Interviewer: What chemical problem does this site on the Sutterella cyclophilin-like domain-containing protein pose?

Designer: It mixes aromatic and aliphatic side chains with charged groups and loop backbone. Our 66-residue helical minibinder has to cover the greasy parts without leaving polar groups short of partners. None of these binders was made or tested, so all structures and outcomes are computed.

Interviewer: The target sequence is: MHKPVKHLAVAAASIVVAVGSPAAQTIDMVVDGAIYAIELNASAAAENFAKRLPMKVVWEDFGKLERIARLSERLDVGRDPVVKSPVRGTFAYYVPWGNLCLFRIGGNAPSRDLVELGAVDETALQAVIQSGGREVELRAR

The starting binder is: MSILEKLRKLFKENPNDISALEKLIDEAHAATFKQEDEDEHKAYRDLTWDMSQRLKRLEREAEEAQ

Predicted complex (target, then binder):
């Protein structure tokens, strides 16, 4: 069959995917051998990010509000970047420095320089916080 | 004096005070997300980064001196 025969159903259920609002795709983050999901949104920036996987990153503390990881090459954020106030679990890209961000606490105002790529749940966020300076792998599911 | 100018001044006056830097970093980082003006957002975030790098260096030097 060329289509998911079932529908989805099944999968639909859960379709197969991320919950409630569908994420454009889910990728894996491997921390100390355990696998965590990152739910990417449907933006061109998130799609372009996913095309660069797999990659290895090192998260570091940026104040008490973020874990950040620099990318070796800047991300093409494409058209219509998602610009919203970050919340706990927001996964984003900060254009001027070329780094990924995982937010531990939200902010009040959005910035055009802070492009949302998706989100993680609490378990994934805690794993990143506990990874310290160890290398973490991001990869397509 | 603006909050940004005040934080820059305190950083300049306390460049080696770890406790002061920790407080300044938290304040500047939180202020970043209150700025709707993009130039101000970037200025607070850049200051937060500079202070964070200074703090990391001081902490490394203190450990190496032991």
């Amino acid at each position: 069959m060329h289509k998911p025969v079932k529908h989805l159903a099944v999968a639909a259920a859960s379709i197969v995917v991320a919950v409630g609002s569908p994420a454009a795709q889910t990728i894996d983050m491997v921390v100390d051998g355990a696998i965590y999901a990152i739910e990417l949104n449907a933006s061109a920036a998130a799609e372009n990010f996913a095309k660069r996987l797999p990659m290895k990153v090192v998260w570091e503390d940026f104040g008490k509000l973020e874990r950040i990881a620099r990318l070796s090459e800047r991300l093409d954020v494409g058209r219509d970047p998602v610009v919203k106030s970050p919340v706990r679990g927001t996964f984003a890209y900060y254009v001027p420095w070329g780094n990924l961000c995982l937010f531990r606490i939200g902010g009040n105002a959005p910035s055009r320089d802070l492009v949302e790529l998706g989100a993680v749940d609490e378990t994934a966020l805690q794993a990143v916080i506990q990874s310290g300076g160890r290398e973490v792998e991001l990869r397509a599911r | 004096m603006s909050i940004l100018e005040k934080l820059r001044k305190l950083f300049k006056e306390n460049p080696n005070d770890i406790s002061a830097l920790e407080k300044l970093i938290d304040e500047a980082h939180a202020a970043t997300f209150k700025q709707e003006d993009e130039d101000e957002h970037k200025a607070y975030r850049d200051l937060t980064w500079d202070m964070s790098q200074r703090l990391k260096r001081l902490e490394r030097e203190a450990e190496e001196a032991q």

Call the best design so far the template. What happens to binding when the binder carries Phe33Leu+Arg45Val?

Designer: It probably deteriorates sharply. Binder Phe33 lies against target Leu65, Pro86, Phe103 and Gly107, while binder Arg45 meets target Phe62, Tyr94 and Trp97 and forms a salt bridge with Glu66. Both replacements are smaller, and valine has no charge. No reliable complex emerges, so I can't divide the blame. The start remains the template.

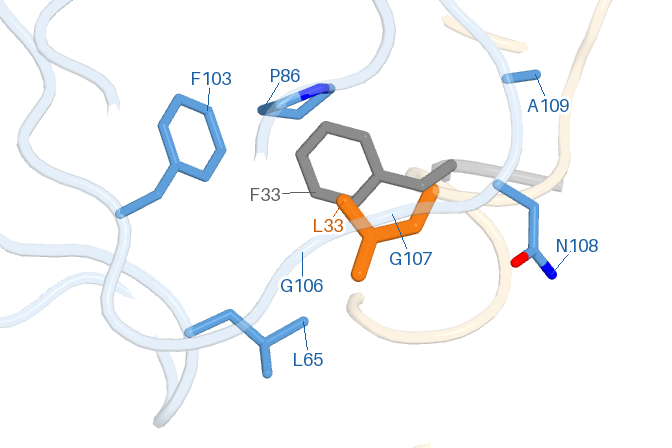
Phe33Leu near target Leu65, Pro86 and Phe103, with the old side chain gray, the new one orange and target residues blue. Only one of the repeated predictions is pictured each time, with dashes for its possible hydrogen bonds; the text counts only contacts that most of the models share.

Interviewer: Does Ser2Thr+Ala30Ile enhance binding?

Designer: Yes, it enhances predicted binding and becomes the template. Binder position 2 makes no lasting contact, and position 30 only grazes target Leu65, before and after. Elsewhere, binder His41 gains target Tyr94 and binder Lys42 gains target Pro96, while binder Glu38 loses hydrogen bonds to target Ser111 and Arg112. The binder may settle differently, but neither swap can be credited alone.

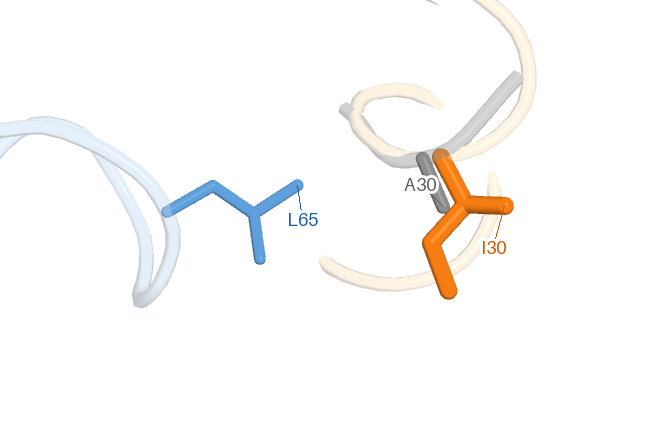
Ala30Ile beside target Leu65.

Interviewer: Does Arg45His weaken binding?

Designer: Yes, severely, in the prediction, so the template stands. No dependable pose remains. Histidine is shorter and mostly neutral, so it presumably cannot both lie across the three target aromatics and pair with Glu66 as arginine does from helix 3.

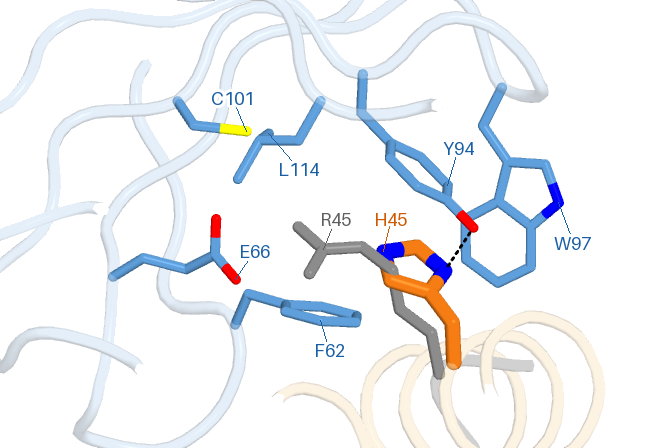
Arg45His among target Phe62, Glu66, Tyr94 and Trp97.

Interviewer: Is the binder worse than the template after His29Lys?

Designer: Yes, it is expected to bind far worse. Binder His29, in helix 2, rests on target Phe62 and Leu65 and hydrogen-bonds to Glu66. Lysine could in principle pair with that glutamate, but this design finds no convincing placement. Perhaps a long, charged chain fits poorly here.

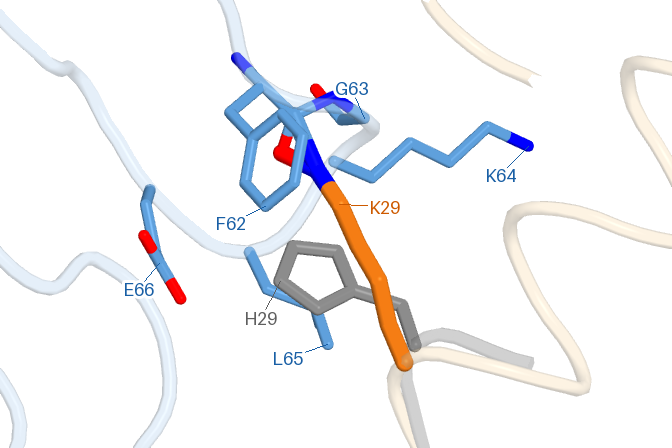
His29Lys near target Phe62, Leu65 and Glu66.

Interviewer: What happens with Lys42Met?

Designer: Binding probably deteriorates, and lysine stays. Both side chains reach from helix 3 to target Pro96, so the contacts don't explain the loss.

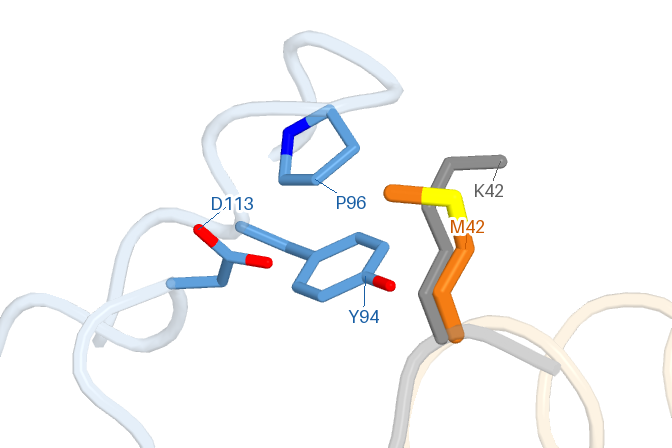
Lys42Met near target Tyr94, Pro96 and Asp113.

Interviewer: Does the His41Ile design enhance binding?

Designer: No, it greatly reduces modelled binding. Binder His41 sits against target Tyr94 and Ser111, whereas the isoleucine design cannot be placed with confidence. A flat, polar ring plausibly suits those hydroxyl-bearing neighbors better than a branched hydrocarbon.

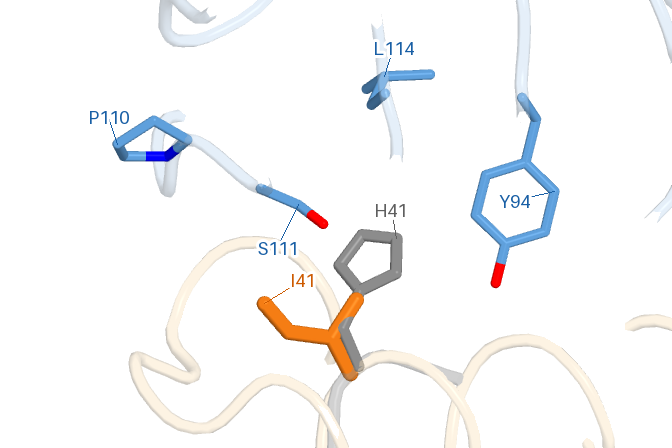
His41Ile near target Tyr94 and Ser111.

Interviewer: Does His29Ser+Glu38Asp weaken binding?

Designer: No, it is predicted to strengthen it, and both swaps enter the template. Binder Ser29 gives up histidine's hydrogen bond to target Glu66 and only brushes the surface. Binder Asp38 keeps glutamate's salt bridge to target Arg112 and adds hydrogen bonds to Ser111 and the Arg112 backbone. Target Phe62 also gains binder Phe33 and loses binder Trp49. Either swap could be responsible.

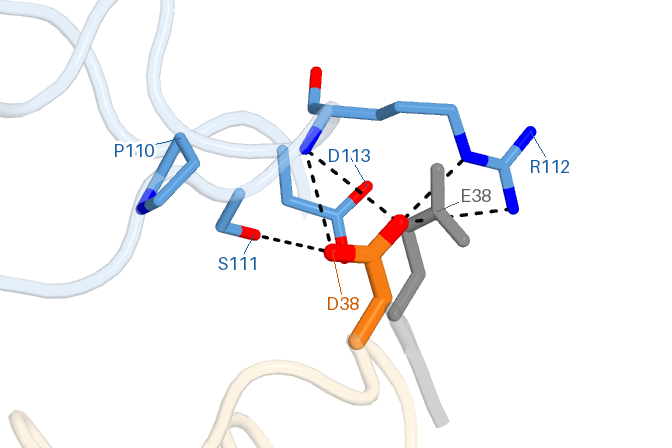
Glu38Asp beside target Ser111, Arg112 and Asp113.

Interviewer: Is it a worse binder after Asp38Lys?

Designer: No, it is computed to bind better, and lysine carries forward. Aspartate's hydrogen bonds and salt bridge disappear, leaving binder Lys38 against target Asp113. A positive charge may suit that acidic neighbor, although no salt bridge appears, so the contacts explain this only partly.

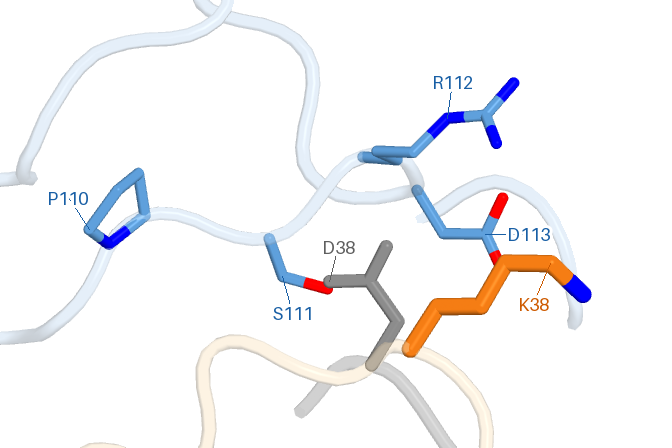
Asp38Lys beside target Ser111, Arg112 and Asp113.

Interviewer: What happens when the binder carries Lys42Arg?

Designer: Binding probably deteriorates, so the template is unchanged. Arginine keeps both the charge and the contact with target Pro96, leaving no visible cause. Positive charge alone is apparently not enough here.

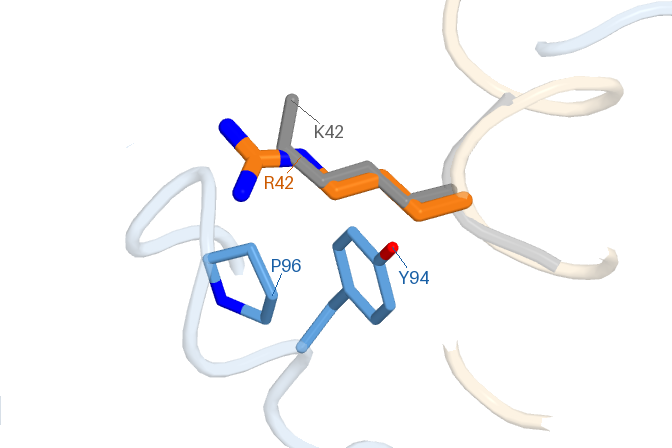
Lys42Arg near target Tyr94 and Pro96.

Interviewer: Does Lys38Glu+Thr48Ile enhance binding?

Designer: No, predicted binding falls steeply, with no trustworthy pose. Glutamate returns a negative charge to the vicinity of target Asp113, and isoleucine adds bulk where binder Thr48 meets target Phe62. Earlier templates dock with Glu38, which casts suspicion on isoleucine without isolating it.

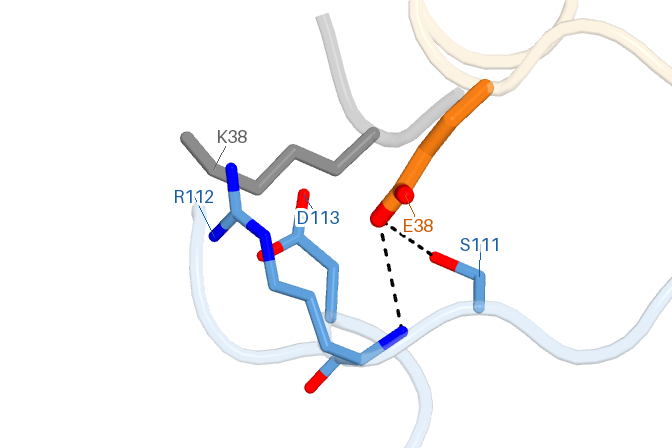
Lys38Glu near target Ser111, Arg112 and Asp113.

Interviewer: Does Phe33Ile+Lys34Arg weaken binding?

Designer: No, modelled binding looks about the same, and the template stays. Binder Ile33 loses the ring's contacts with target Phe62, Glu66 and Phe103 but keeps Leu65, Asn108 and a backbone-to-backbone hydrogen bond with Ala109. Binder position 34 skims target Ala109 either way. New contacts, binder Ser29 with target Leu65 and binder Trp49 with target Phe62, may compensate.

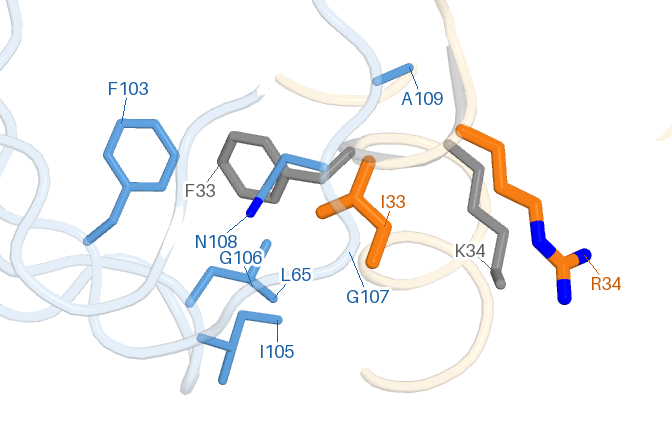
Phe33Ile+Lys34Arg near target Leu65, Phe103, Asn108 and Ala109.

Interviewer: Is the binder worse after Phe33Asn+His41Asn?

Designer: Yes, far worse, by prediction. Binder Asn33 sheds the same contacts as isoleucine, though it adds a hydrogen bond to target Asn108. Binder Asn41 scarcely reaches target Tyr94 and Ser111. That echoes the earlier cost of replacing His41, but both swaps may contribute.

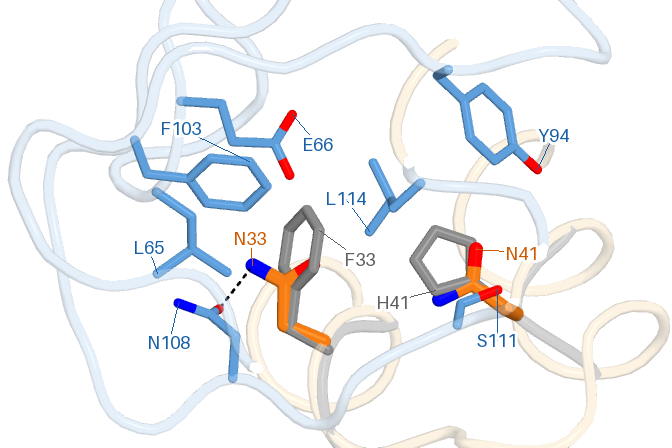
Phe33Asn+His41Asn near target Leu65, Tyr94, Asn108 and Ser111.

Interviewer: What does Thr48Val do to binding?

Designer: It probably deteriorates a great deal. Valine still touches target Phe62, and binder Ser29 and Trp49 even gain target Leu65 and Glu60, respectively. The swap trades a hydroxyl for a methyl, so the hydroxyl seems to matter, though the contacts don't show why.

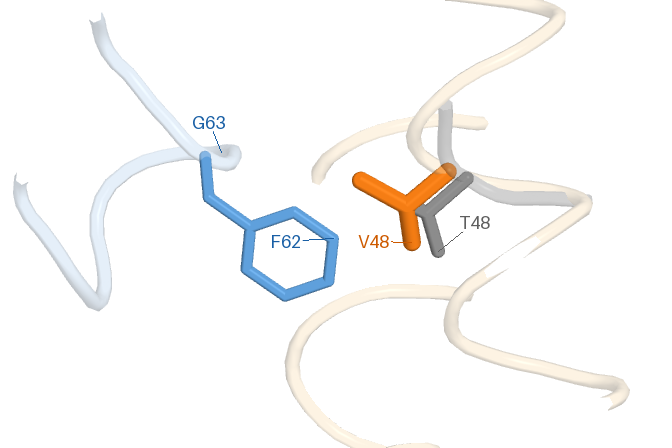
Thr48Val beside target Phe62 and Gly63.

Interviewer: Does Phe33Leu+Glu36Thr enhance binding?

Designer: No, it is expected to reduce it. Binder Leu33 retains only target Asn108 and the backbone bond to Ala109. In the binder's loop, Glu36 lightly touches target Ala109, Pro110 and Ser111, and threonine loses the last of these. Binder Ser29 gains target Leu65, but the two swaps' effects can't be separated.

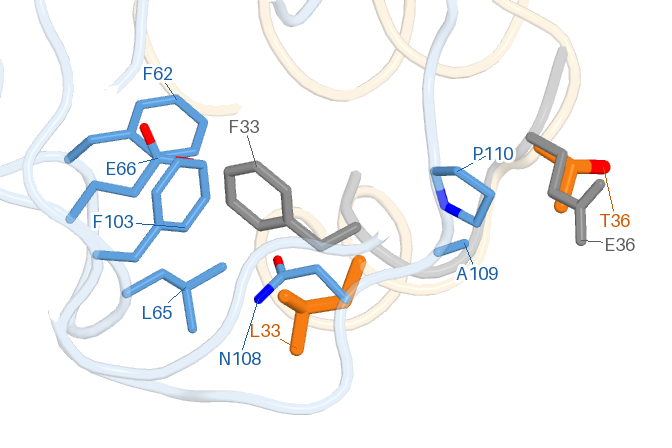
Phe33Leu+Glu36Thr near target Leu65, Asn108, Ala109 and Pro110.

Interviewer: Does Phe33Gly weaken binding?

Designer: No, it greatly strengthens predicted binding and becomes the template. All the ring's packing goes, as does binder Asp26's salt bridge with target Lys64, but the backbone bond to target Ala109 survives. Binder Ser29 now meets target Gly63 and hydrogen-bonds to the Lys64 backbone, and binder Thr32 settles on target Leu65. I infer that removing the side chain lets helix 2 nestle in as leucine, isoleucine and asparagine do not.

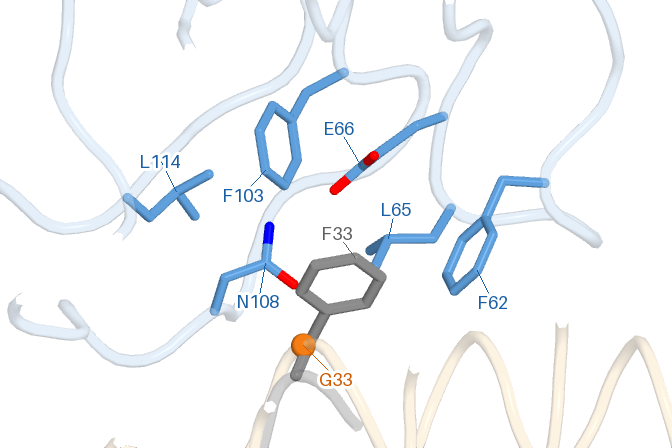
Phe33Gly near target Phe62, Leu65, Phe103 and Asn108.

Interviewer: Is the binder worse than the template after Ser29Tyr+Lys34Asn?

Designer: Yes, it is computed to bind far worse. Binder Tyr29 exchanges serine's contacts for packing against target Leu65 and Ile105 and hydrogen bonds to Glu66 and Asn108. The binder shifts, and its Thr32 leaves target Phe62 and Leu65. Binder Asn34 loses lysine's faint touch on target Gly107 and Ala109. The large ring may displace the helix, though its effect isn't isolated.

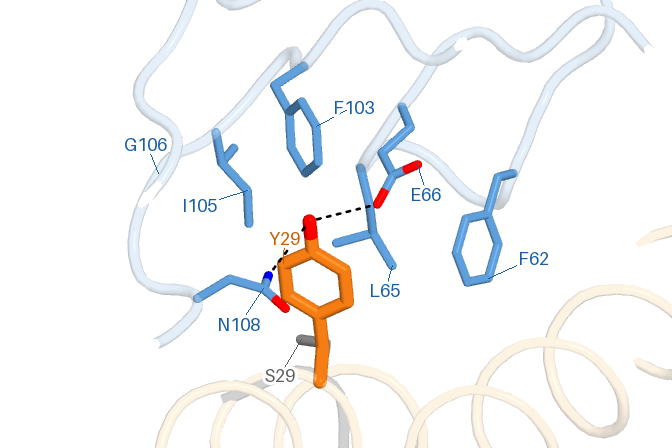
Ser29Tyr near target Leu65, Glu66, Ile105 and Asn108.

Interviewer: Which design is best overall?

Designer: The one carrying Ser2Thr+His29Ser+Ala30Ile+Phe33Gly+Glu38Lys, which has a confidently modelled interface and is predicted to bind far better than the start. Its sequence is: MTILEKLRKLFKENPNDISALEKLIDEASIATGKQEDKDEHKAYRDLTWDMSQRLKRLEREAEEAQ

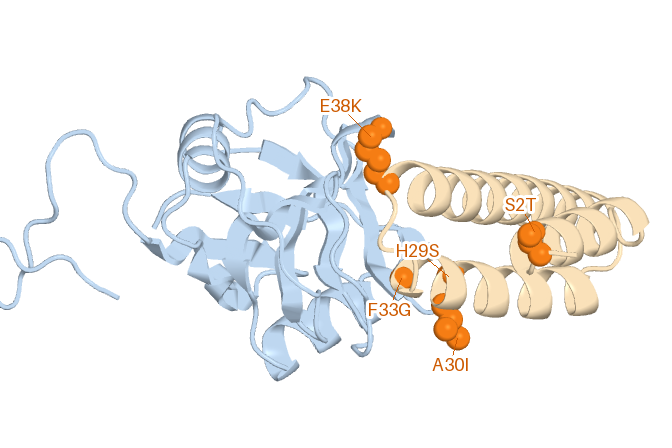
The whole final complex, with the target pale blue, the binder pale orange and side chains that differ from the start as orange spheres.

Interviewer: So what does this target want from a binder?

Designer: On helix 3, the predictions favor Arg45 spanning the target's aromatics and pairing with its Glu66, His41 against target Tyr94 and Ser111, and Thr48 on target Phe62. They prefer lysine at binder positions 38 and 42, beside target Asp113 and Pro96. Binder Asp46 and Trp49 engage target Trp97, and binder Lys56 pairs with target Glu60, though no swap probes these three.

On helix 2, they favor small residues, Ser29 and Gly33, which hydrogen-bond to the target's backbone while binder Thr32 covers target Phe62 and Leu65. They argue against long or bulky side chains at binder position 29, purely hydrophobic ones at 48, and shorter substitutes for His41 or Arg45.